# Editing a minibinder against an anti-sigma factor antagonist

The target is an anti-sigma factor antagonist from Actinomycetes.

Target sequence: MGEPAPLAITVDERAAEVVVSVVGQLDFGTTPELLRVAAPVVDSGRAVVLDLGRLSFCDSSGLSALVRLHKAAVAATGTLTLAALRPQVGATITATALDRLFTIVDEVPGTDSR

Starting binder: MRLEEIVKDFYNLNYRIGDKYKESGDTEEYEKEVYEEKKKRGLDPLLSLAFNIIAGAAFVRMMGIYSDEDYREIAEKVLEELRKAERENQ

Co-folded model of the target and the binder:
């Protein structure tokens, strides 16, 4: 395909959760950056929401990174939620049956503690 | 090459790589090997997607989350979807 957008990650700490927003594509070349940024947040044991609403592509390396983050969240006694999946990425998650593993929501939760 | 043989190649390859790194837990080397093996195959977009699904399921198997049966069932569904796509293009 044409020139992919760079992977951009932002971290928004909220009262009830930490929202990690991912923009671009997850593949072998970009997943190390996701892990570098998100793993420490997940390891903190907070409720973490991955906002995937602007994630346009996710290959097996991307799926593997998400599984690794899920395991890390469980180990830290935290949670990991995938939010706002675009149809193509959502279909891949369903095709791999990872929807049985992940907590998936349609939209990024608000600050529920308010 | 027939779709069955292609899917069997994807299935066996990713099973073998998973077993190779299962005890060490060296997920970086696992991902590198999967990436390199996929690149060698020069897959068109549809087969690339099929590979992605099978490799993803194999990783989850390597992590001990999926059984061999779970992995096999996902690969069989991929084959069925490829056969369906092939028929629709005739």

Every structure and change in binding described here is computed, and none has been measured.

## Contacts from the central helices and the adjoining loop

Variant 1. In the starting binder, the first parent, Tyr35 on helix 2 rests against target Phe28, and Met63 on helix 3 against target Lys71. What does Y35H + M63Q do?

Prediction: The variant scores above the parent and replaces it. His35 keeps the contact with Phe28, while Gln63 hydrogen-bonds to Lys71. An amide plausibly suits the lysine's charged tip better than methionine does, though either edit could supply the gain.

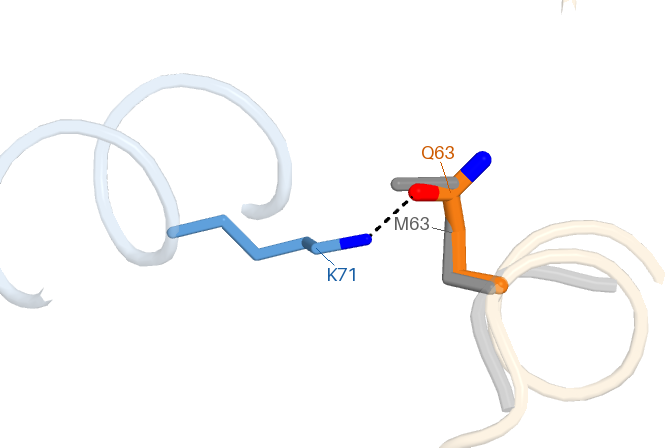
M63Q beside target Lys71, with the old side chain gray, the new one orange and the target residue blue. In every panel, a dashed line is a polar contact in that particular model; the text follows the consensus of the predictions, so the two can differ.

Variant 2. Binder Lys32 lies against target Phe28. In the loop after helix 3, Ile65 grazes target Val67, Lys71 and Leu101, and Tyr66 hydrogen-bonds to the target backbone at Thr96, Ala97 and Leu98. How does K32L + I65V + Y66W fare?

Prediction: It is far less likely to bind, by the model, which cannot place it reliably. Tryptophan is bulkier than tyrosine and lacks its hydroxyl, so lost backbone bonds are one possible cause.

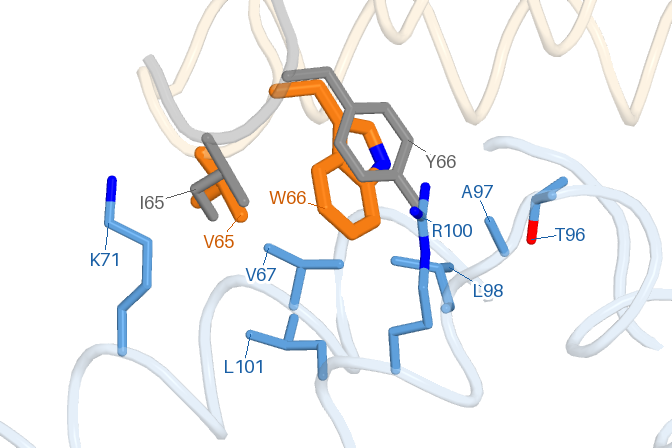
Y66W and I65V near target Val67, Lys71, Thr96, Ala97, Leu98 and Leu101.

Variant 3. On helix 3, binder Ile53 sits against target Ala95 and Thr96, while Ala57 has no lasting contact. What follows from I53N + A57L?

Prediction: The pair is expected to hurt badly, and no dependable complex emerges. Asparagine may be too polar for this patch, or leucine too large for the alanine's space.

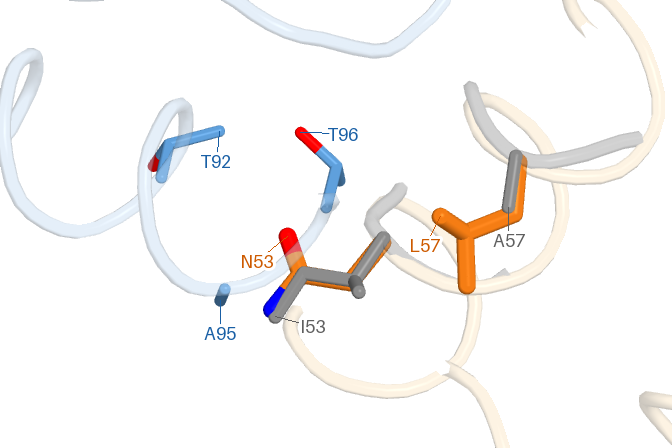
I53N and A57L with target Thr92, Ala95 and Thr96.

Variant 4. Binder Thr27 on helix 2 leans on target Arg68, and Ala55 on helix 3 brushes target Ser60. Where does T27I + A55S land?

Prediction: It scores below the parent. Both new residues keep the old partners, so the contacts do not explain the drop.

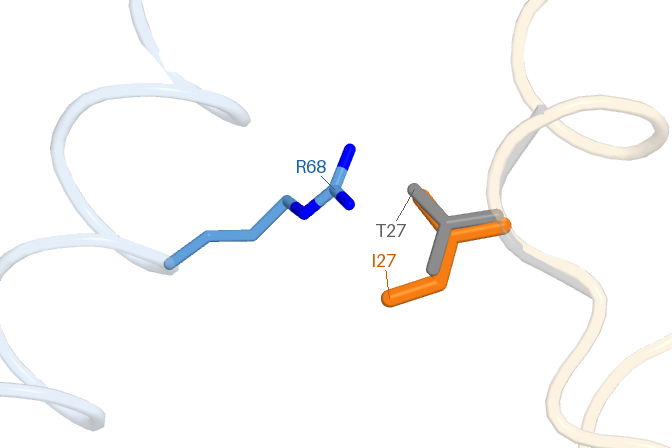
T27I next to target Arg68.

Variant 5. On helix 4, binder Asp70 forms a salt bridge with target Arg100, and Ile74 rests on target Thr96. What is the effect of D70L + I74R?

Prediction: The variant scores far below the parent, with no trustworthy placement. Leucine cannot form the salt bridge, but the larger cost may come from replacing a compact nonpolar contact with a long, charged arginine.

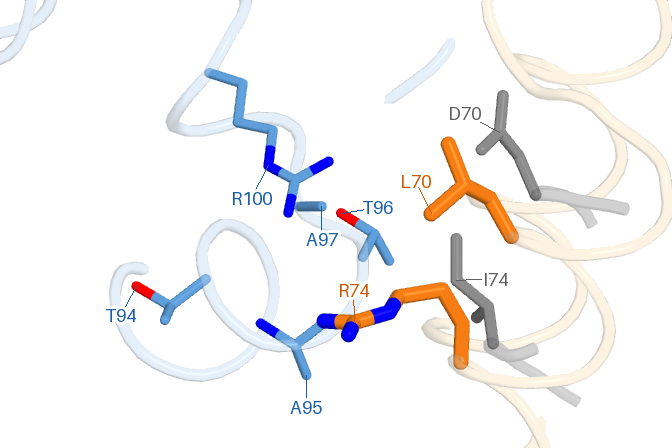
I74R and D70L near target Thr96 and Arg100.

Variant 6. In the binder's loop, Gly64 has no regular partner, while Tyr66 holds the target backbone from Thr96 to Leu98. What happens with G64E + Y66N?

Prediction: Binding is much less likely, by the model. Glu64 finds no partner, and Asn66 only skims target Thr96, Ala97 and Arg100. Elsewhere, binder Ile53 loses target Thr96 and binder Phe59 loses target Arg68. Asparagine is probably too short to replace tyrosine, and removing glycine may also strain the loop.

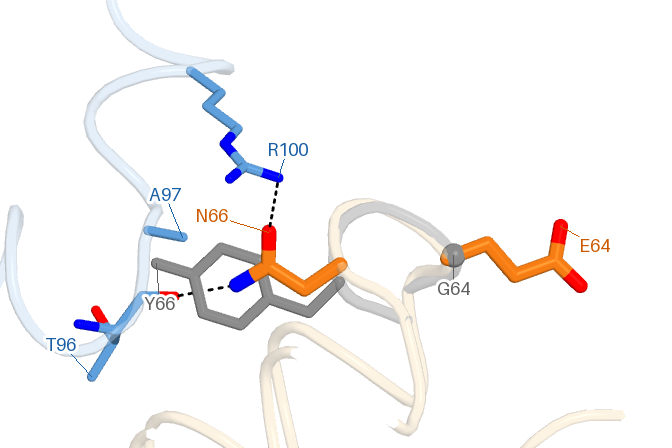
Y66N and G64E with target Thr96, Ala97 and Arg100, the parent superimposed on the variant's pose.

Variant 7. Binder Lys32 and His35 both touch target Phe28, and binder Gln63 hydrogen-bonds to target Lys71. How does K32E + H35L + Q63E compare?

Prediction: It scores far below the parent, and its position on the target is uncertain. Glutamate could pair with Lys71, but any benefit may be outweighed by adding an acid and removing a ring beside Phe28.

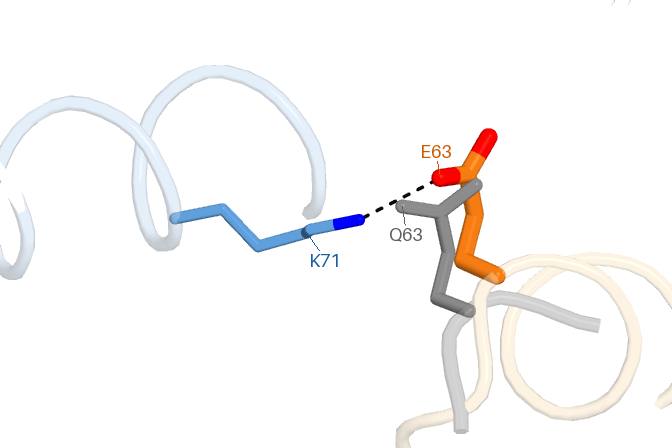
Q63E beside target Lys71.

Variant 8. Binder Val60 on helix 3 meets target Leu98, binder Tyr66 bonds to the nearby target backbone, and binder Asp70 pairs with target Arg100. What does V60W + Y66L + D70Q bring?

Prediction: These edits are expected to hurt greatly, leaving no reliable bound structure. Tryptophan may crowd Leu98, and a leucine side chain cannot make tyrosine's hydrogen bonds.

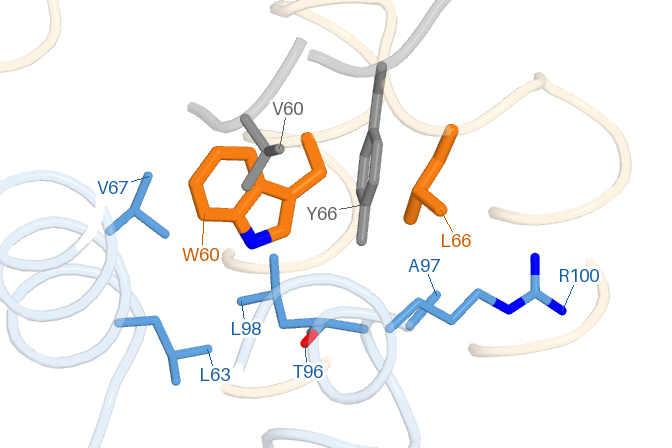
V60W and Y66L among target Leu63, Val67, Thr96, Ala97 and Leu98.

## Around target Asp59, Arg68 and Phe28

Variant 9. Binder Thr27 touches target Arg68, and Asn52 on helix 3 lies against target Asp59. Does T27Y + N52Q help or hurt?

Prediction: It is expected to hurt. Tyr27 stays on Arg68, while Gln52 keeps Asp59, reaches target Ser60 and hydrogen-bonds to the backbone of target Cys58. The added contacts leave the decline unexplained, a reminder that a new hydrogen bond need not improve a design.

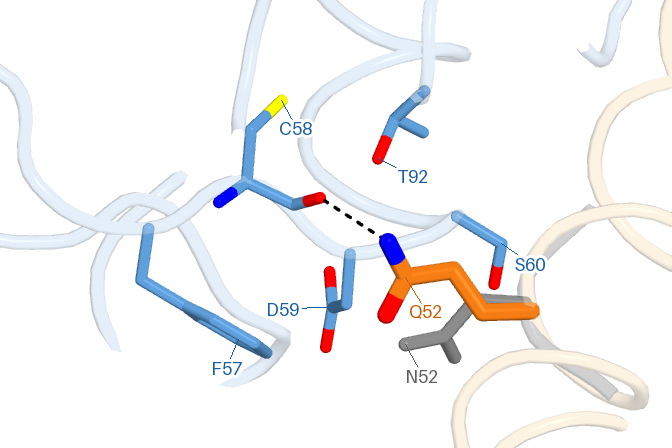
N52Q with target Cys58, Asp59 and Ser60.

Variant 10. Binder Val34 on helix 2 just reaches target Ser60, and Phe59 on helix 3 spreads across target Ser64, Val67 and Arg68. What comes of V34Y + F59D?

Prediction: The variant is far less likely to bind, by the model, and has no convincing pose. Aspartate probably cannot cover the surface the ring did, and Tyr34 may add crowding.

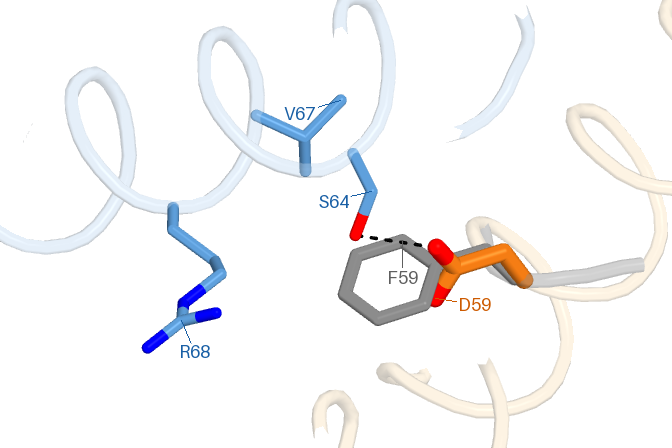
F59D facing target Ser64, Val67 and Arg68.

Variant 11. Binder His35 rests on target Phe28, while Asp44, in a binder loop, has no consistent contact. How does H35E + D44S do?

Prediction: It scores far below the parent and cannot be placed with confidence. The likelier cause is Glu35, since a carboxylate is a poor substitute for a ring against phenylalanine, but the loop edit may contribute.

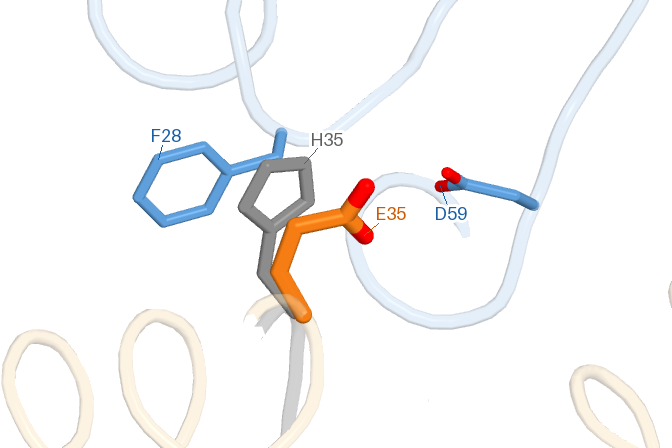
H35E near target Phe28 and Asp59, the variant superimposed on the parent's pose.

Variant 12. Binder Asn52 contacts target Asp59, and binder Phe59 covers target Ser64, Val67 and Arg68. What about N52M + F59Y?

Prediction: The pair is expected to hurt severely, and the complex is poorly defined. Methionine puts a nonpolar chain by an acid, while tyrosine adds a hydroxyl to a packed ring. Either could be costly.

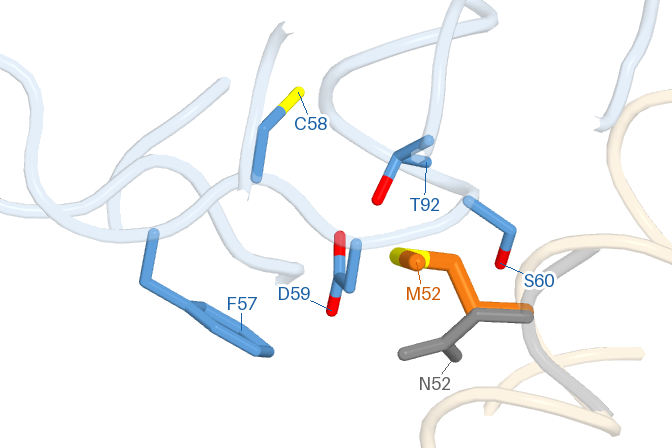
N52M with target Phe57, Cys58, Asp59 and Ser60.

Variant 13. Binder Thr27 touches target Arg68, binder Glu28 has no stable partner, and binder Asp70 pairs with target Arg100. What does T27I + E28D + D70I yield?

Prediction: It is more likely to bind, by the model, and becomes the parent. Ile27 lies against Arg68, Asp28 gains a salt bridge to that arginine, and Ile70 makes no lasting contact. The Arg100 bridge is therefore dispensable here. Since T27I also appears in variant 4, the new bridge is an appealing explanation, though no edit is isolated.

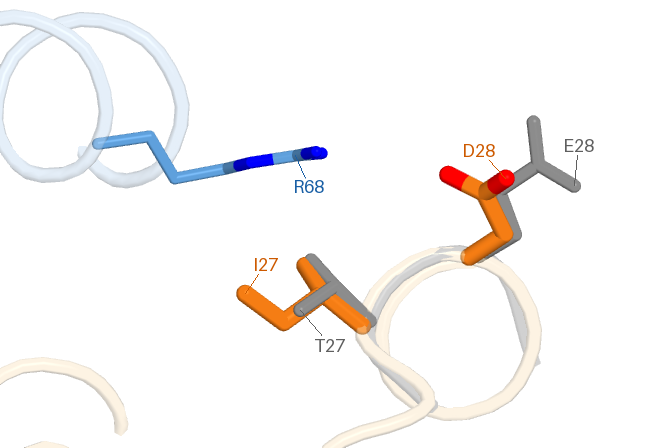
T27I and E28D around target Arg68.

Variant 14. Binder Ile27 now rests on target Arg68, and binder Phe59 still spans target Ser64, Val67 and Arg68. How does I27A + F59Y compare?

Prediction: It scores below the parent, although both positions keep their partners. Alanine may offer Arg68 too little surface, or the hydroxyl may be awkward to bury, which would also fit variant 12.

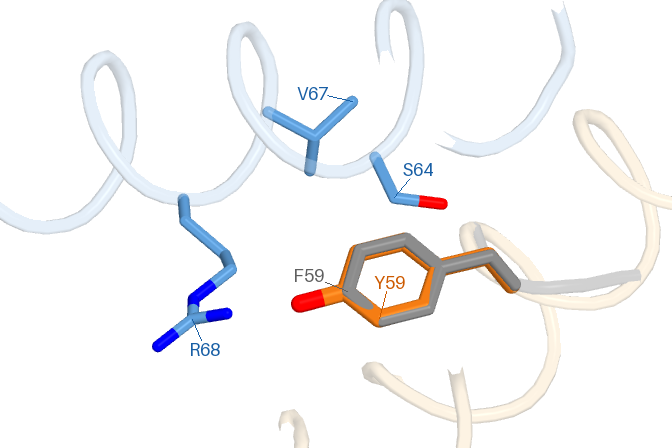
F59Y against target Ser64, Val67 and Arg68.

## Along the target's two contact helices and nearby loops

Variant 15. Binder Phe59 lies over target Ser64, Val67 and Arg68, binder Val60 meets target Leu98, and binder Ile65 skims target Val67, Lys71 and Leu101. What results from F59M + V60K + I65A?

Prediction: Binding is far less likely, by the model, and no clear arrangement appears. A charge beside Leu98, a lost ring and a shorter loop side chain could each disrupt this largely nonpolar patch.

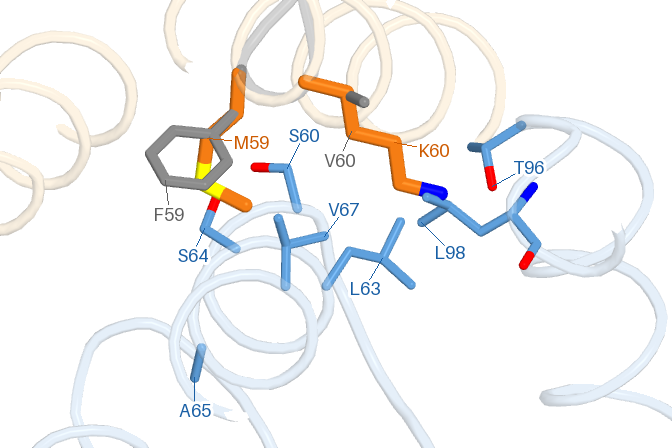
F59M and V60K near target Ser64, Val67 and Leu98, the variant overlaid on the parent's pose.

Variant 16. Binder Leu13 on helix 1 has no regular target partner, and binder His35 touches target Phe28. Where does L13V + H35E land?

Prediction: It scores far below the parent, without a credible pose. H35E has now fared poorly with two different companion edits, strengthening the inference that an acid here does not suit Phe28.

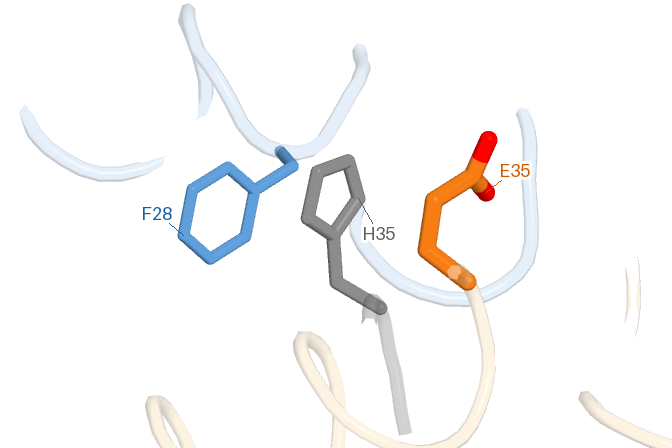
H35E beside target Phe28.

Variant 17. Binder Lys32 lies on target Phe28, binder Gln63 hydrogen-bonds to target Lys71, and binder Ile74 rests on target Thr96. What does K32L + Q63E + I74N do?

Prediction: The set is expected to hurt greatly. Yet Leu32 keeps Phe28, Glu63 forms a salt bridge with Lys71, and Asn74 hydrogen-bonds to the backbone of target Ala95. These contacts do not account for the loss, though the new polar bonds may not repay the cost of shedding water and giving up isoleucine's packing.

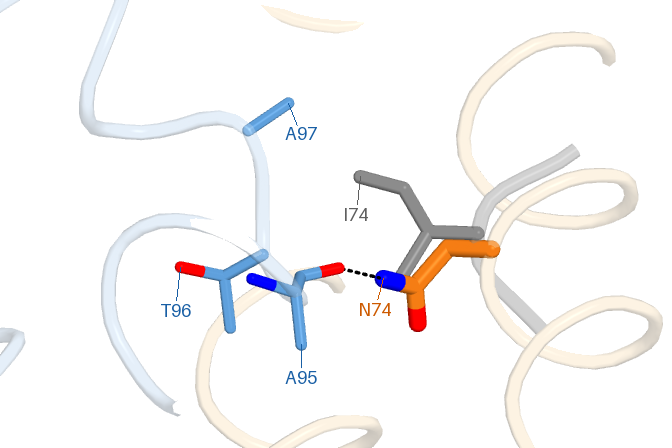
I74N with target Ala95, Thr96 and Ala97.

Variant 18. Binder Ala55 lightly contacts target Ser60, and Lys77 on helix 4 has no persistent partner. How does A55N + K77E fare?

Prediction: It scores far below the parent, and its placement is unreliable. Such sparse contacts explain little. Position 55 may need to stay small, which would fit variant 4 too.

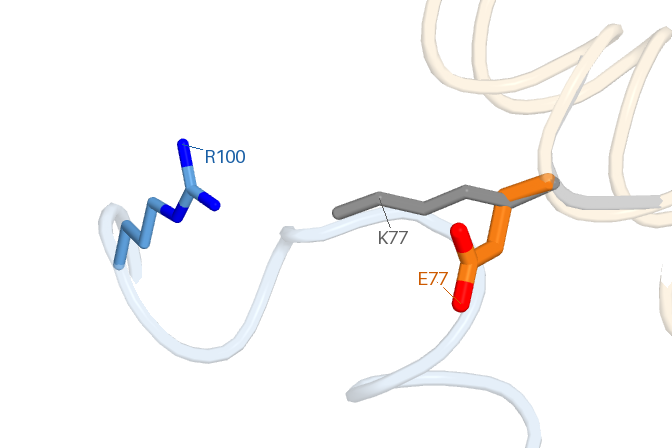
K77E near target Arg100, the variant overlaid on the parent's pose.

Variant 19. Binder Tyr30 on helix 2 makes no sustained contact, and Leu49 on helix 3 grazes target Thr92. What follows from Y30R + L49R?

Prediction: The pair is expected to help, and both edits are kept. Arg30 hydrogen-bonds to target Ser64, and Arg49 to Thr92. Long, flexible donors seem able to reach hydroxyls that the old side chains did not engage, though their separate contributions are unknown.

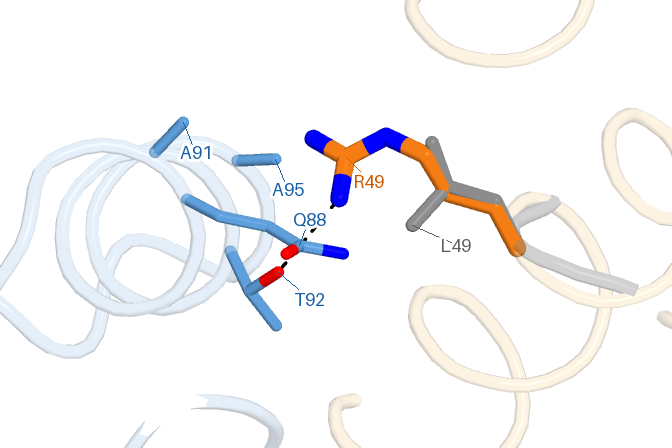
L49R among target Gln88, Ala91, Thr92 and Ala95.

## The whole interface

The best design is variant 19, which scores far above the start and carries T27I + E28D + Y30R + Y35H + L49R + M63Q + D70I.

Final binder: MRLEEIVKDFYNLNYRIGDKYKESGDIDEREKEVHEEKKKRGLDPLLSRAFNIIAGAAFVRMQGIYSDEIYREIAEKVLEELRKAERENQ

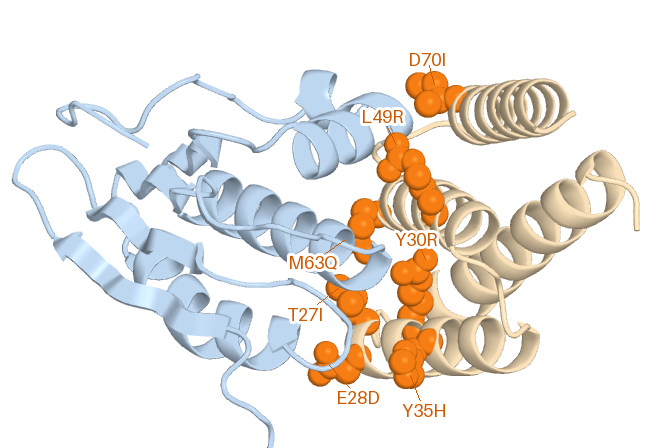
The final complex, with the target pale blue, the binder pale orange and side chains that differ from the start as orange spheres.

The predictions favor a nonpolar center: binder Phe59 across target Ser64, Val67 and Arg68, binder Val60 on target Leu98, and binder Ile53 and Ile74 on target Thr96. They also favor keeping binder Tyr66 for its bonds to the target backbone, and a ring such as binder His35, alongside Lys32, against target Phe28. Binder Glu31, never edited, also touches Phe28 and hydrogen-bonds to target Ser61 and Ser64.

Around that center, the favored design offers polar partners: aspartate at 28 for target Arg68, glutamine at 63 for target Lys71, and arginines at 30 and 49 for target Ser64 and Thr92. It does without a salt bridge to target Arg100.

The predictions disfavor variants with an acid at binder position 35, polar or charged replacements at 53, 59, 60 or 74, substitutes for Tyr66, or larger residues at 52 and 55. Because every variant combines edits, each of these preferences remains an inference.